The target is a STAS domain-containing protein from Marispirochaeta.

Target sequence: MEEAVLTVPIGTRCVIDTVKDLKSSLLEALNKSSEEVLLDVSQIEEIDTAGIQLFVSLFNEVEKRKIPLKFKGPMNEKVLEQFQLSGVRYGEQING

Starting nanobody, numbered sequentially along the chain: DVQLVESGGGLVQAGGSLGLSCAASGTISPTYANGWYRQAPGKQREMVATSLSPGRELYADSAKGRFTISRDNAKNTVYLQMNSLKPEDTAVYYCNYFLTTDDGFLEIYWGQGTQVTVSS

Backbone model:
């Protein structure tokens, strides 16, 4: 198997009532592999502040573990708007 | 890979105008989003303006009516025109690009920043 990337699907909703389960799935994936992680964000239709904070926490965690992180898009415009409004910087410490 | 270079910062008197540029090297997809952010000493970085698509722009309340974001896709350059500048606009200004690669991945690129200083 030539899988060089661990792919983690986010699903359609990355919101306050789904982020706990998503966080658990992401942590499990990170604990199983030190190789690159690919987040499939192409299916996300809804994201709120809790979802953005999950992404921030994930960015910080992969940086600490030195695990490369990539996103598979495209993102729909509503989701992209939320990221741009928050000003999330990939690979940089974010003090919320 | 894409590299972003901001330019146009400098010292300007209150009430003056300044135009910032953010030139991107390499091929940029026409579906990309871009924005301008600023960070003053001792403050958190804040969004100033963002362009999600042609005709779809968002501005912070502090920038509305004074600042205008625009882009020239032929030059791979995004601009921020700043008018009626105030001392509280003093900050390091950063641009970003949010784009999709040919392989379908999303990448966020940030510039190094350009200093804008508005004297009273």
């Amino acid at each position: 198997m030539e899988e060089a990337v661990l792919t983690v699907p986010i699903g359609t909703r990355c919101v306050i009532d789904t982020v706990k389960d998503l966080k658990s799935s992401l942590l499990e994936a990170l604990n199983k592999s030190s190789e690159e992680v690919l987040l499939d964000v192409s299916q996300i239709e809804e994201i709120d502040t809790a979802g953005i904070q999950l992404f921030v926490s994930l960015f910080n965690e992969v940086e600490k573990r030195k695990i490369p992180l990539k996103f598979k898009g495209p993102m729909n415009e509503k989701v992209l708007e939320q990221f741009q409004l928050s000003g999330v910087r990939y690979g940089e410490q974010i003090n919320g | 890979d894409v590299q972003l270079v901001e330019s146009g910062g400098g010292l300007v008197q209150a009430g003056g105008s300044l135009g910032l540029s953010c030139a991107a090297s390499g091929t940029i997809s026409p579906t990309y989003a871009n924005g301008w952010y600023r960070q003053a000493p001792g403050k958190q970085r804040e969004m100033v303006a963002t362009s999600l698509s042609p005709g779809r722009e968002l501005y912070a309340d502090s920038a509305k009516g004074r600042f205008t974001i625009s882009r020239d896709n032929a030059k791979n350059t995004v601009y921020l025109q700043m008018n009626s500048l105030k001392p509280e606009d003093t900050a390091v200004y950063y641009c970003n690009y949010f784009l999709t690669t040919d392989d379908g991945f999303l990448e966020i690129y940030w510039g190094q920043g350009t200093q804008v200083t508005v004297s009273s």

All structures and binding outcomes described here are computational predictions, not measurements.

Candidate 1, N96T+F98M+L106M, is predicted to impair binding relative to the starting nanobody, which serves as the reference until a candidate improves on it. Originally, binder Asn96 hydrogen-bonds to target Gln84, while Phe98 and Leu106 in CDR3 together cover target Phe71, Gly73, Met75 and Leu80. The mutant cannot be placed reliably, so the fate of these contacts is unknown.

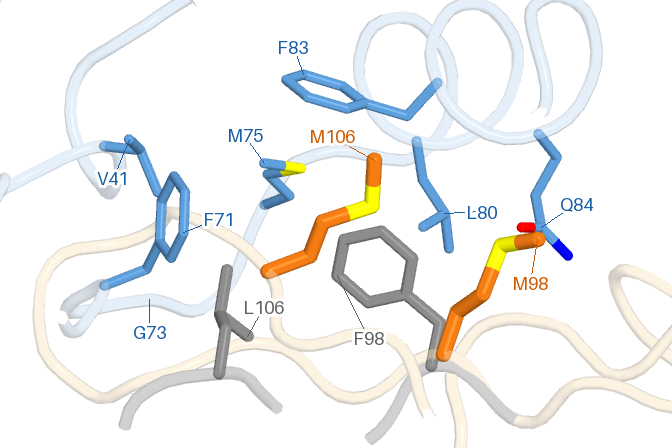
L106M and F98M overlaid on the reference pose near target Phe71, Met75 and Leu80, with old side chains gray, new ones orange and target residues blue. Only one of the repeated predictions is pictured each time, with dashes for its possible hydrogen bonds; a bond that most other predictions lack is treated as absent in the text.

Candidate 2 carries G35M+S53D+F98Y+L106V and is predicted to diminish binding. Binder Ser53 hydrogen-bonds to target Glu77, which an aspartate might repel. The other mutations add bulk beside target Gln84 and reshape two hydrophobic CDR3 contacts, but no dependable pose emerges to distinguish these effects.

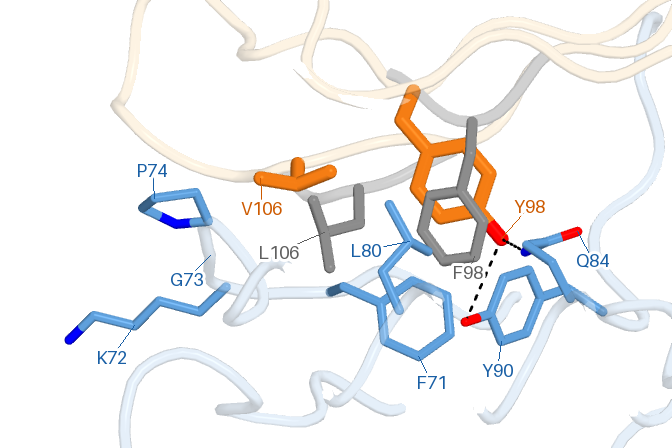
L106V and F98Y near target Phe71, Gly73 and Leu80.

In candidate 3, A33V+G35K+G104P is predicted to impair binding. Binder Ala33 rests against target Leu80, Gly35 grazes target Gln84, and Gly104 shares a backbone hydrogen bond with target Gly73. Larger side chains could crowd the first two sites and proline could distort CDR3, although the mutant's placement is too uncertain to tell.

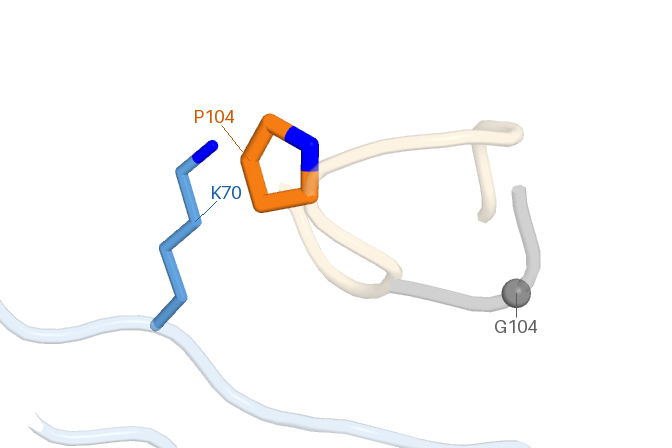
G104P overlaid on the reference pose, with target Lys70.

G35T+T50I+F98L, candidate 4, is predicted to diminish binding. Isoleucine lacks the hydroxyl with which binder Thr50 can hydrogen-bond to target Gln84, and Leu98 replaces a ring lying against target Met75 and Leu80. Either change, or the added bulk at binder position 35, may explain why no convincing complex is obtained.

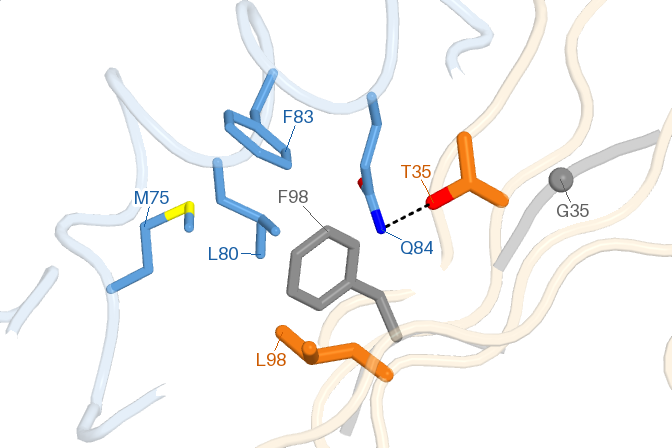
F98L and G35T near target Met75, Leu80 and Gln84.

Candidate 5 alters CDR2 through L52K+S53Q+R56K+L58H and is predicted to impair binding. In the reference, this loop meets target Glu77, Leu80 and Glu81 through two leucines, a hydrogen bond from Ser53 and salt bridges from Arg56. The mutant has no reliable pose, suggesting that positive charge alone does not satisfy this acidic helix.

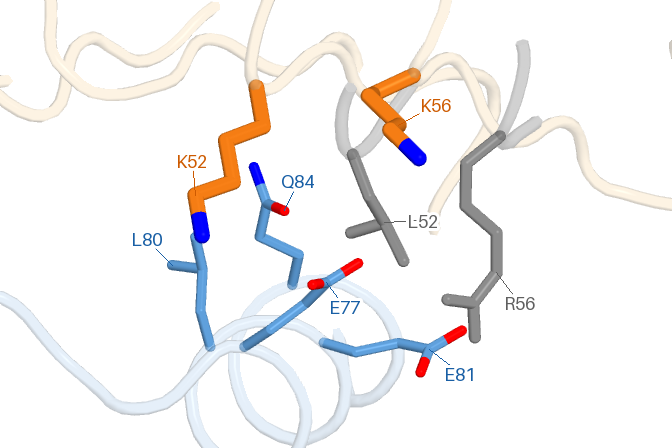
L52K and R56K near target Glu77, Leu80 and Glu81.

Candidate 6, L52I+F98V+F105Y, is predicted to boost binding greatly and becomes the reference. Binder Ile52 keeps the leucine's contacts and adds target Gln84. The smaller Val98 retains target Leu80 but releases Met75, while Tyr105 stays on target Leu38 and trades Lys72 for Lys70. Binder Met47, Thr100 and Ile108 now reach target Leu85, Pro74 and Tyr90, respectively, although Ala33 leaves target Leu80 and Arg56 loses its salt bridge to target Glu77. The interface appears to settle into a broader fit, for which no single mutation can be credited.

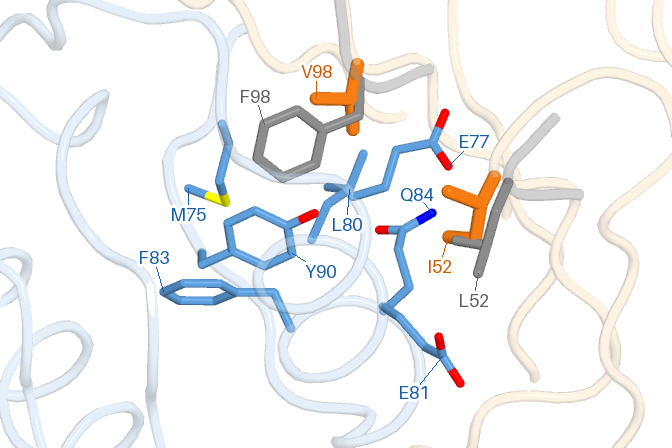
L52I and F98V near target Met75, Glu77, Leu80 and Gln84.

With I52F+E107L+I108V+Y109V, candidate 7 is predicted to improve binding, and all four mutations are carried forward. Binder positions 107 and 109, previously without steady partners, now touch target Glu92 and Ile94, respectively. Between them, Val108 keeps contact with target Tyr90 and gains backbone hydrogen bonds to Glu92 and Ile94. This strand-like pairing plausibly helps, as may removing a negative charge near target Glu92. Binder Phe52 covers target Glu77, Leu80 and Glu81 but no longer Gln84, and Tyr32 newly engages target Pro74, Met75 and Leu80.

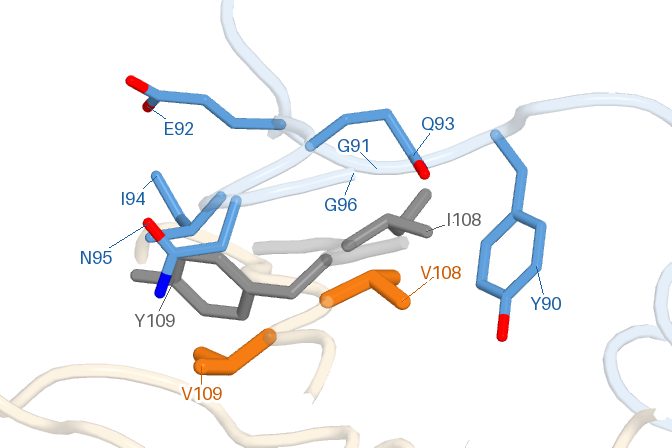
I108V and Y109V beside target Tyr90, Glu92 and Ile94.

Candidate 8 introduces Y32Q+P54S, which is predicted to boost binding, making it the new reference. Binder Ser54 hydrogen-bonds to target Glu77, where proline had no lasting contact. Gln32 gives up target Pro74 but preserves the tyrosine's bond to the Met75 backbone and its contact with Leu80. The added hydroxyl is a plausible source of the gain, though neither mutation is tested alone.

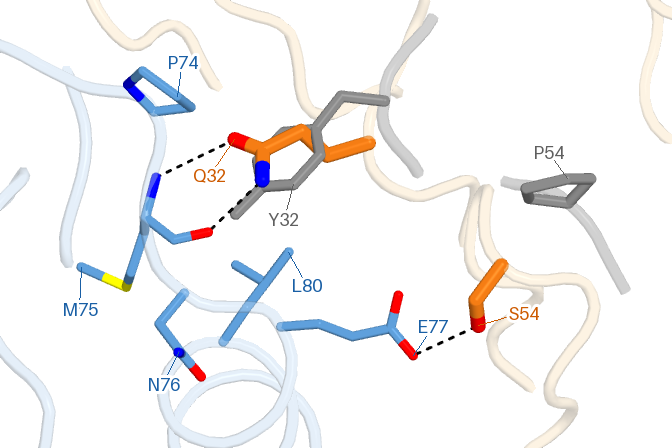
Y32Q and P54S near target Met75, Glu77 and Leu80.

For candidate 9, Q32L+T101D+G104N+V109Y, predicted binding is essentially unchanged, and the reference stands. Binder Leu32 loses the hydrogen bond to target Met75, while Asn96 gains one to target Gln84, perhaps in compensation. Asn104 and Tyr109 maintain the contacts with target Gly73 and Ile94, and binder position 101 still has no steady partner.

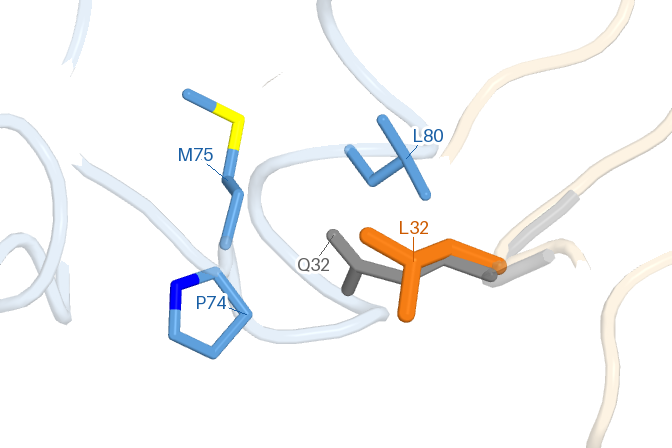
Q32L near target Pro74, Met75 and Leu80.

Candidate 10, P30R+T31I+G104N, is predicted to leave binding about the same and is not adopted. Binder positions 30 and 31 make no persistent contact before or after mutation. Asn104 keeps the bond to target Gly73, as is reasonable for an interaction between backbones.

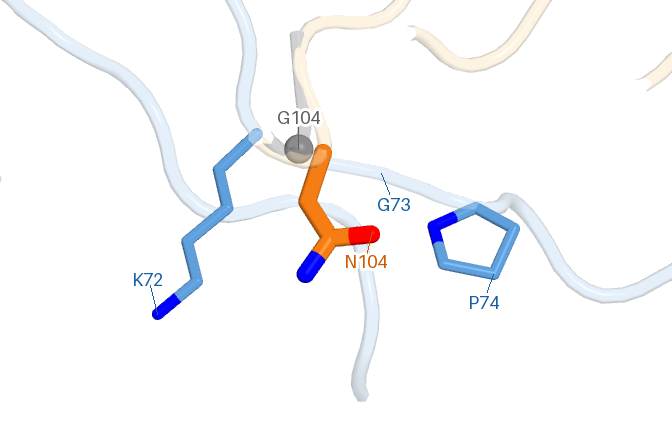
G104N beside target Lys72, Gly73 and Pro74.

In candidate 11, V98L+L106K is predicted to impair binding severely. Binder Leu106 lies among target Phe71, Met75, Tyr90 and Gly91 and forms backbone bonds to Phe71 and Glu92. A charge would probably be costly in this largely nonpolar site, and leucine may fit less well than binder Val98 against target Leu80 and Tyr90. No trustworthy pose is available to check either inference.

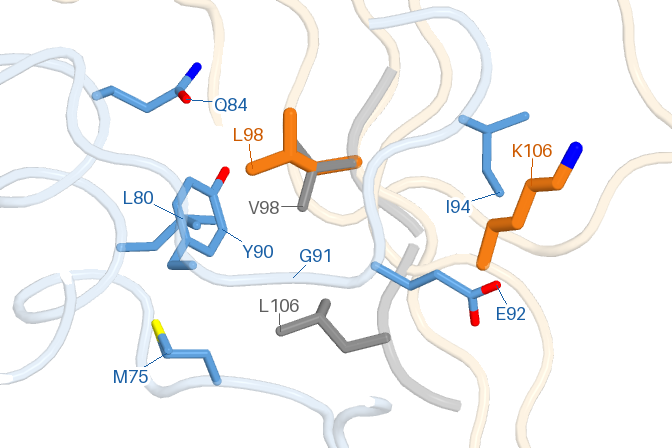
L106K and V98L overlaid on the reference pose near target Met75, Leu80 and Tyr90.

P30R+G104N, candidate 12, has no appreciable effect on predicted binding, so the reference is retained. Binder Arg30 finds no steady partner, and Asn104 preserves the backbone bond to target Gly73. As in candidate 10, binder Gln32 and Thr100 lose contact with target Leu80 and Gly73, respectively, apparently at little cost.

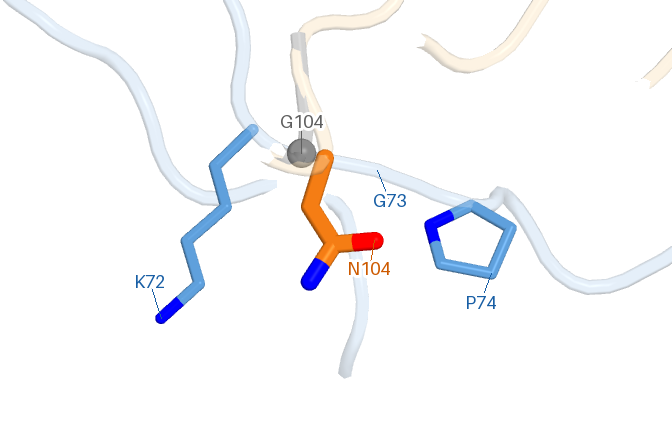
G104N with target Lys72, Gly73 and Pro74.

Candidate 13 combines Q32L+G104N+V108P and is predicted to diminish binding sharply. Binder Pro108 still touches target Tyr90, but the backbone bonds to Glu92 and Ile94 disappear. Proline has no amide hydrogen to donate and fits poorly in a paired strand. Because the other two mutations are tolerated in candidate 9, V108P is the likely cause.

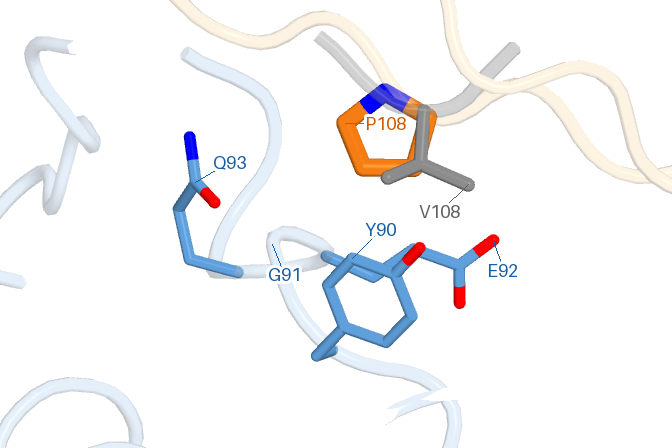
V108P beside target Tyr90, Gly91 and Glu92.

Candidate 14, F52I+S54D+R56K+L58Y, is predicted to impair binding. Binder Arg56 forms salt bridges to both target Glu77 and Glu81 in the current reference, whereas Lys56 holds neither. Asp54 replaces a hydrogen bond to target Glu77 with a like charge, and Ile52 loses target Leu80 and Glu81. A new bond from binder Tyr58 to target Glu81 seems insufficient compensation. Ile52 also occurs in the favorable candidate 6, so it need not be harmful itself.

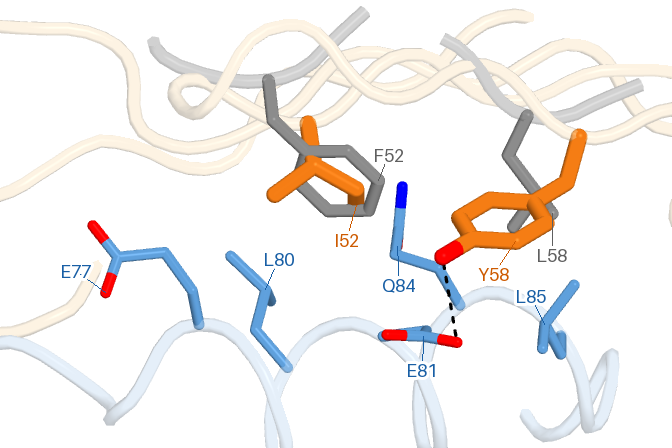
F52I and L58Y near target Glu77, Leu80, Glu81 and Leu85.

With Q32E+N34S+T100V+G104N, candidate 15 is predicted to bind much as the reference does and is set aside. Binder Glu32 loses the bond to target Met75, and Val100 keeps target Pro74 but not Gly73. Position 34 remains without steady contact, and Asn104 retains its backbone bond. As in candidate 9, the hydrogen bond from binder Gln32 appears dispensable.

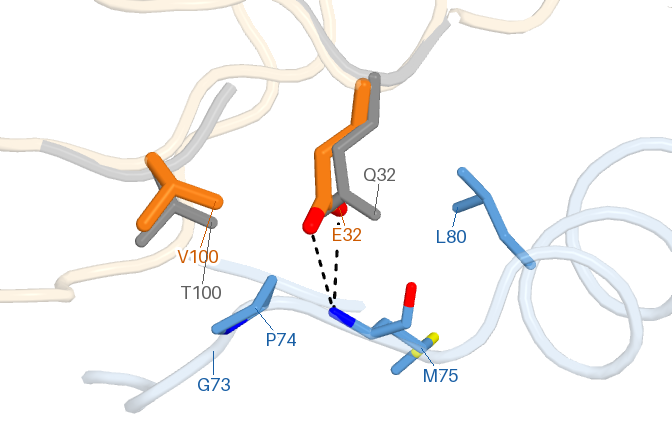
Q32E and T100V near target Pro74, Met75 and Leu80.

In candidate 16, G35K+L107K is predicted to diminish binding greatly. Binder Lys35 presses on target Gln84, which glycine only grazed, the pose shifts, and binder Tyr37 loses a hydrogen bond to that glutamine, suggesting crowding. Lys107 forfeits the leucine's contact with target Glu92 and forms no steady salt bridge despite the opposite charges.

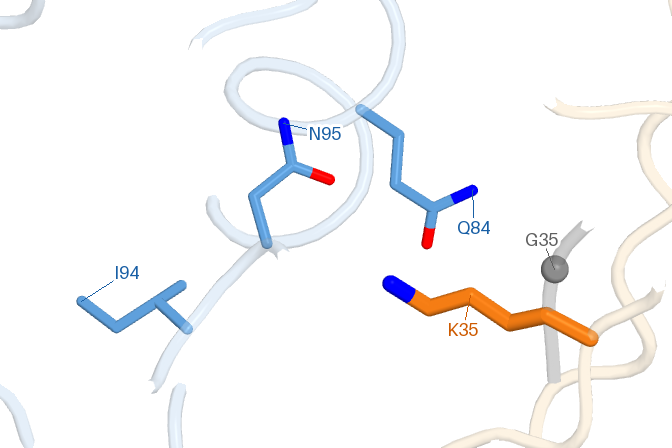
G35K with target Gln84, Ile94 and Asn95.

Candidate 17, G35I+R56M+G104A+L107I, is predicted to impair binding. Binder Ile35 contacts target Gln84 while Thr50 loses its hydrogen bond there, again consistent with crowding. Met56 touches target Glu77 and Glu81 but cannot form salt bridges, and Ile107 only brushes target Glu92 and Ile94. Ala104 keeps its backbone bond and adds target Lys72, making it a less likely cause.

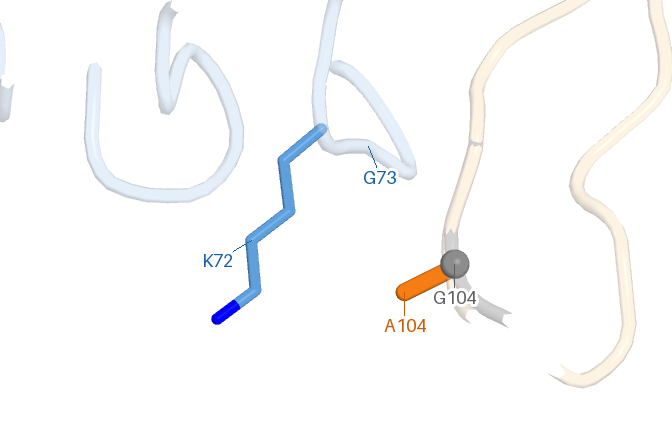
G104A beside target Lys72 and Gly73.

The best design overall is candidate 8, which carries Y32Q+L52F+P54S+F98V+F105Y+E107L+I108V+Y109V. Its interface is modelled with confidence, and together these mutations are predicted to improve binding greatly over the starting nanobody.

Final sequence: DVQLVESGGGLVQAGGSLGLSCAASGTISPTQANGWYRQAPGKQREMVATSFSSGRELYADSAKGRFTISRDNAKNTVYLQMNSLKPEDTAVYYCNYVLTTDDGYLLVVWGQGTQVTVSS

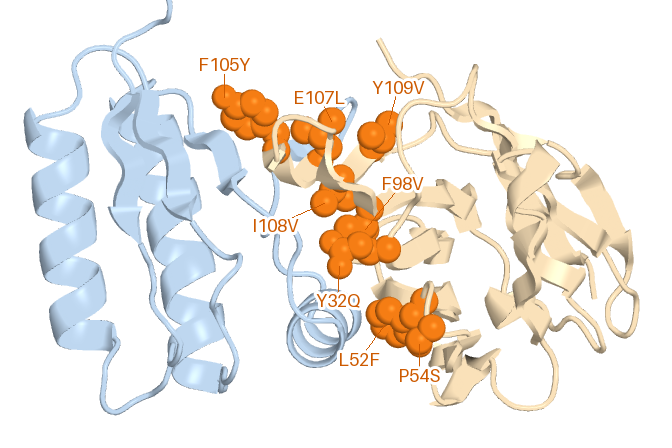
The final complex, with the target pale blue, the binder pale orange and side chains that differ from the start as orange spheres.

The predictions favor a binder whose CDR3 pairs with the target backbone, through position 104 to target Gly73, 106 to Phe71 and Glu92, 108 to Glu92 and Ile94, and the adjoining Trp110 to Ile94. Largely hydrophobic side chains accompany this pairing. Binder Leu106 and the compact Val98 and Val108 cover the patch formed by target Phe71, Met75, Leu80 and Tyr90, flanked by binder Tyr105, Leu107 and Val109.

On the target helix, the favored design has hydrophobic residues at binder positions 52 and 58, a small hydrogen-bond donor at 54 for target Glu77, and arginine at 56 for target Glu77 and Glu81. Binder Tyr37 and Thr50 hydrogen-bond to target Gln84, with Gly35 leaving room for it. Binder positions 30 to 32, 34, 100 and 101 tolerate the substitutions tried, and 104 accepts asparagine.

The predictions disfavor designs that enlarge binder Gly35, replace Leu106 or Arg56, put proline at 104 or 108, or place acidic residues next to target Glu77, although each of these lessons is inferred from mutations made in combination.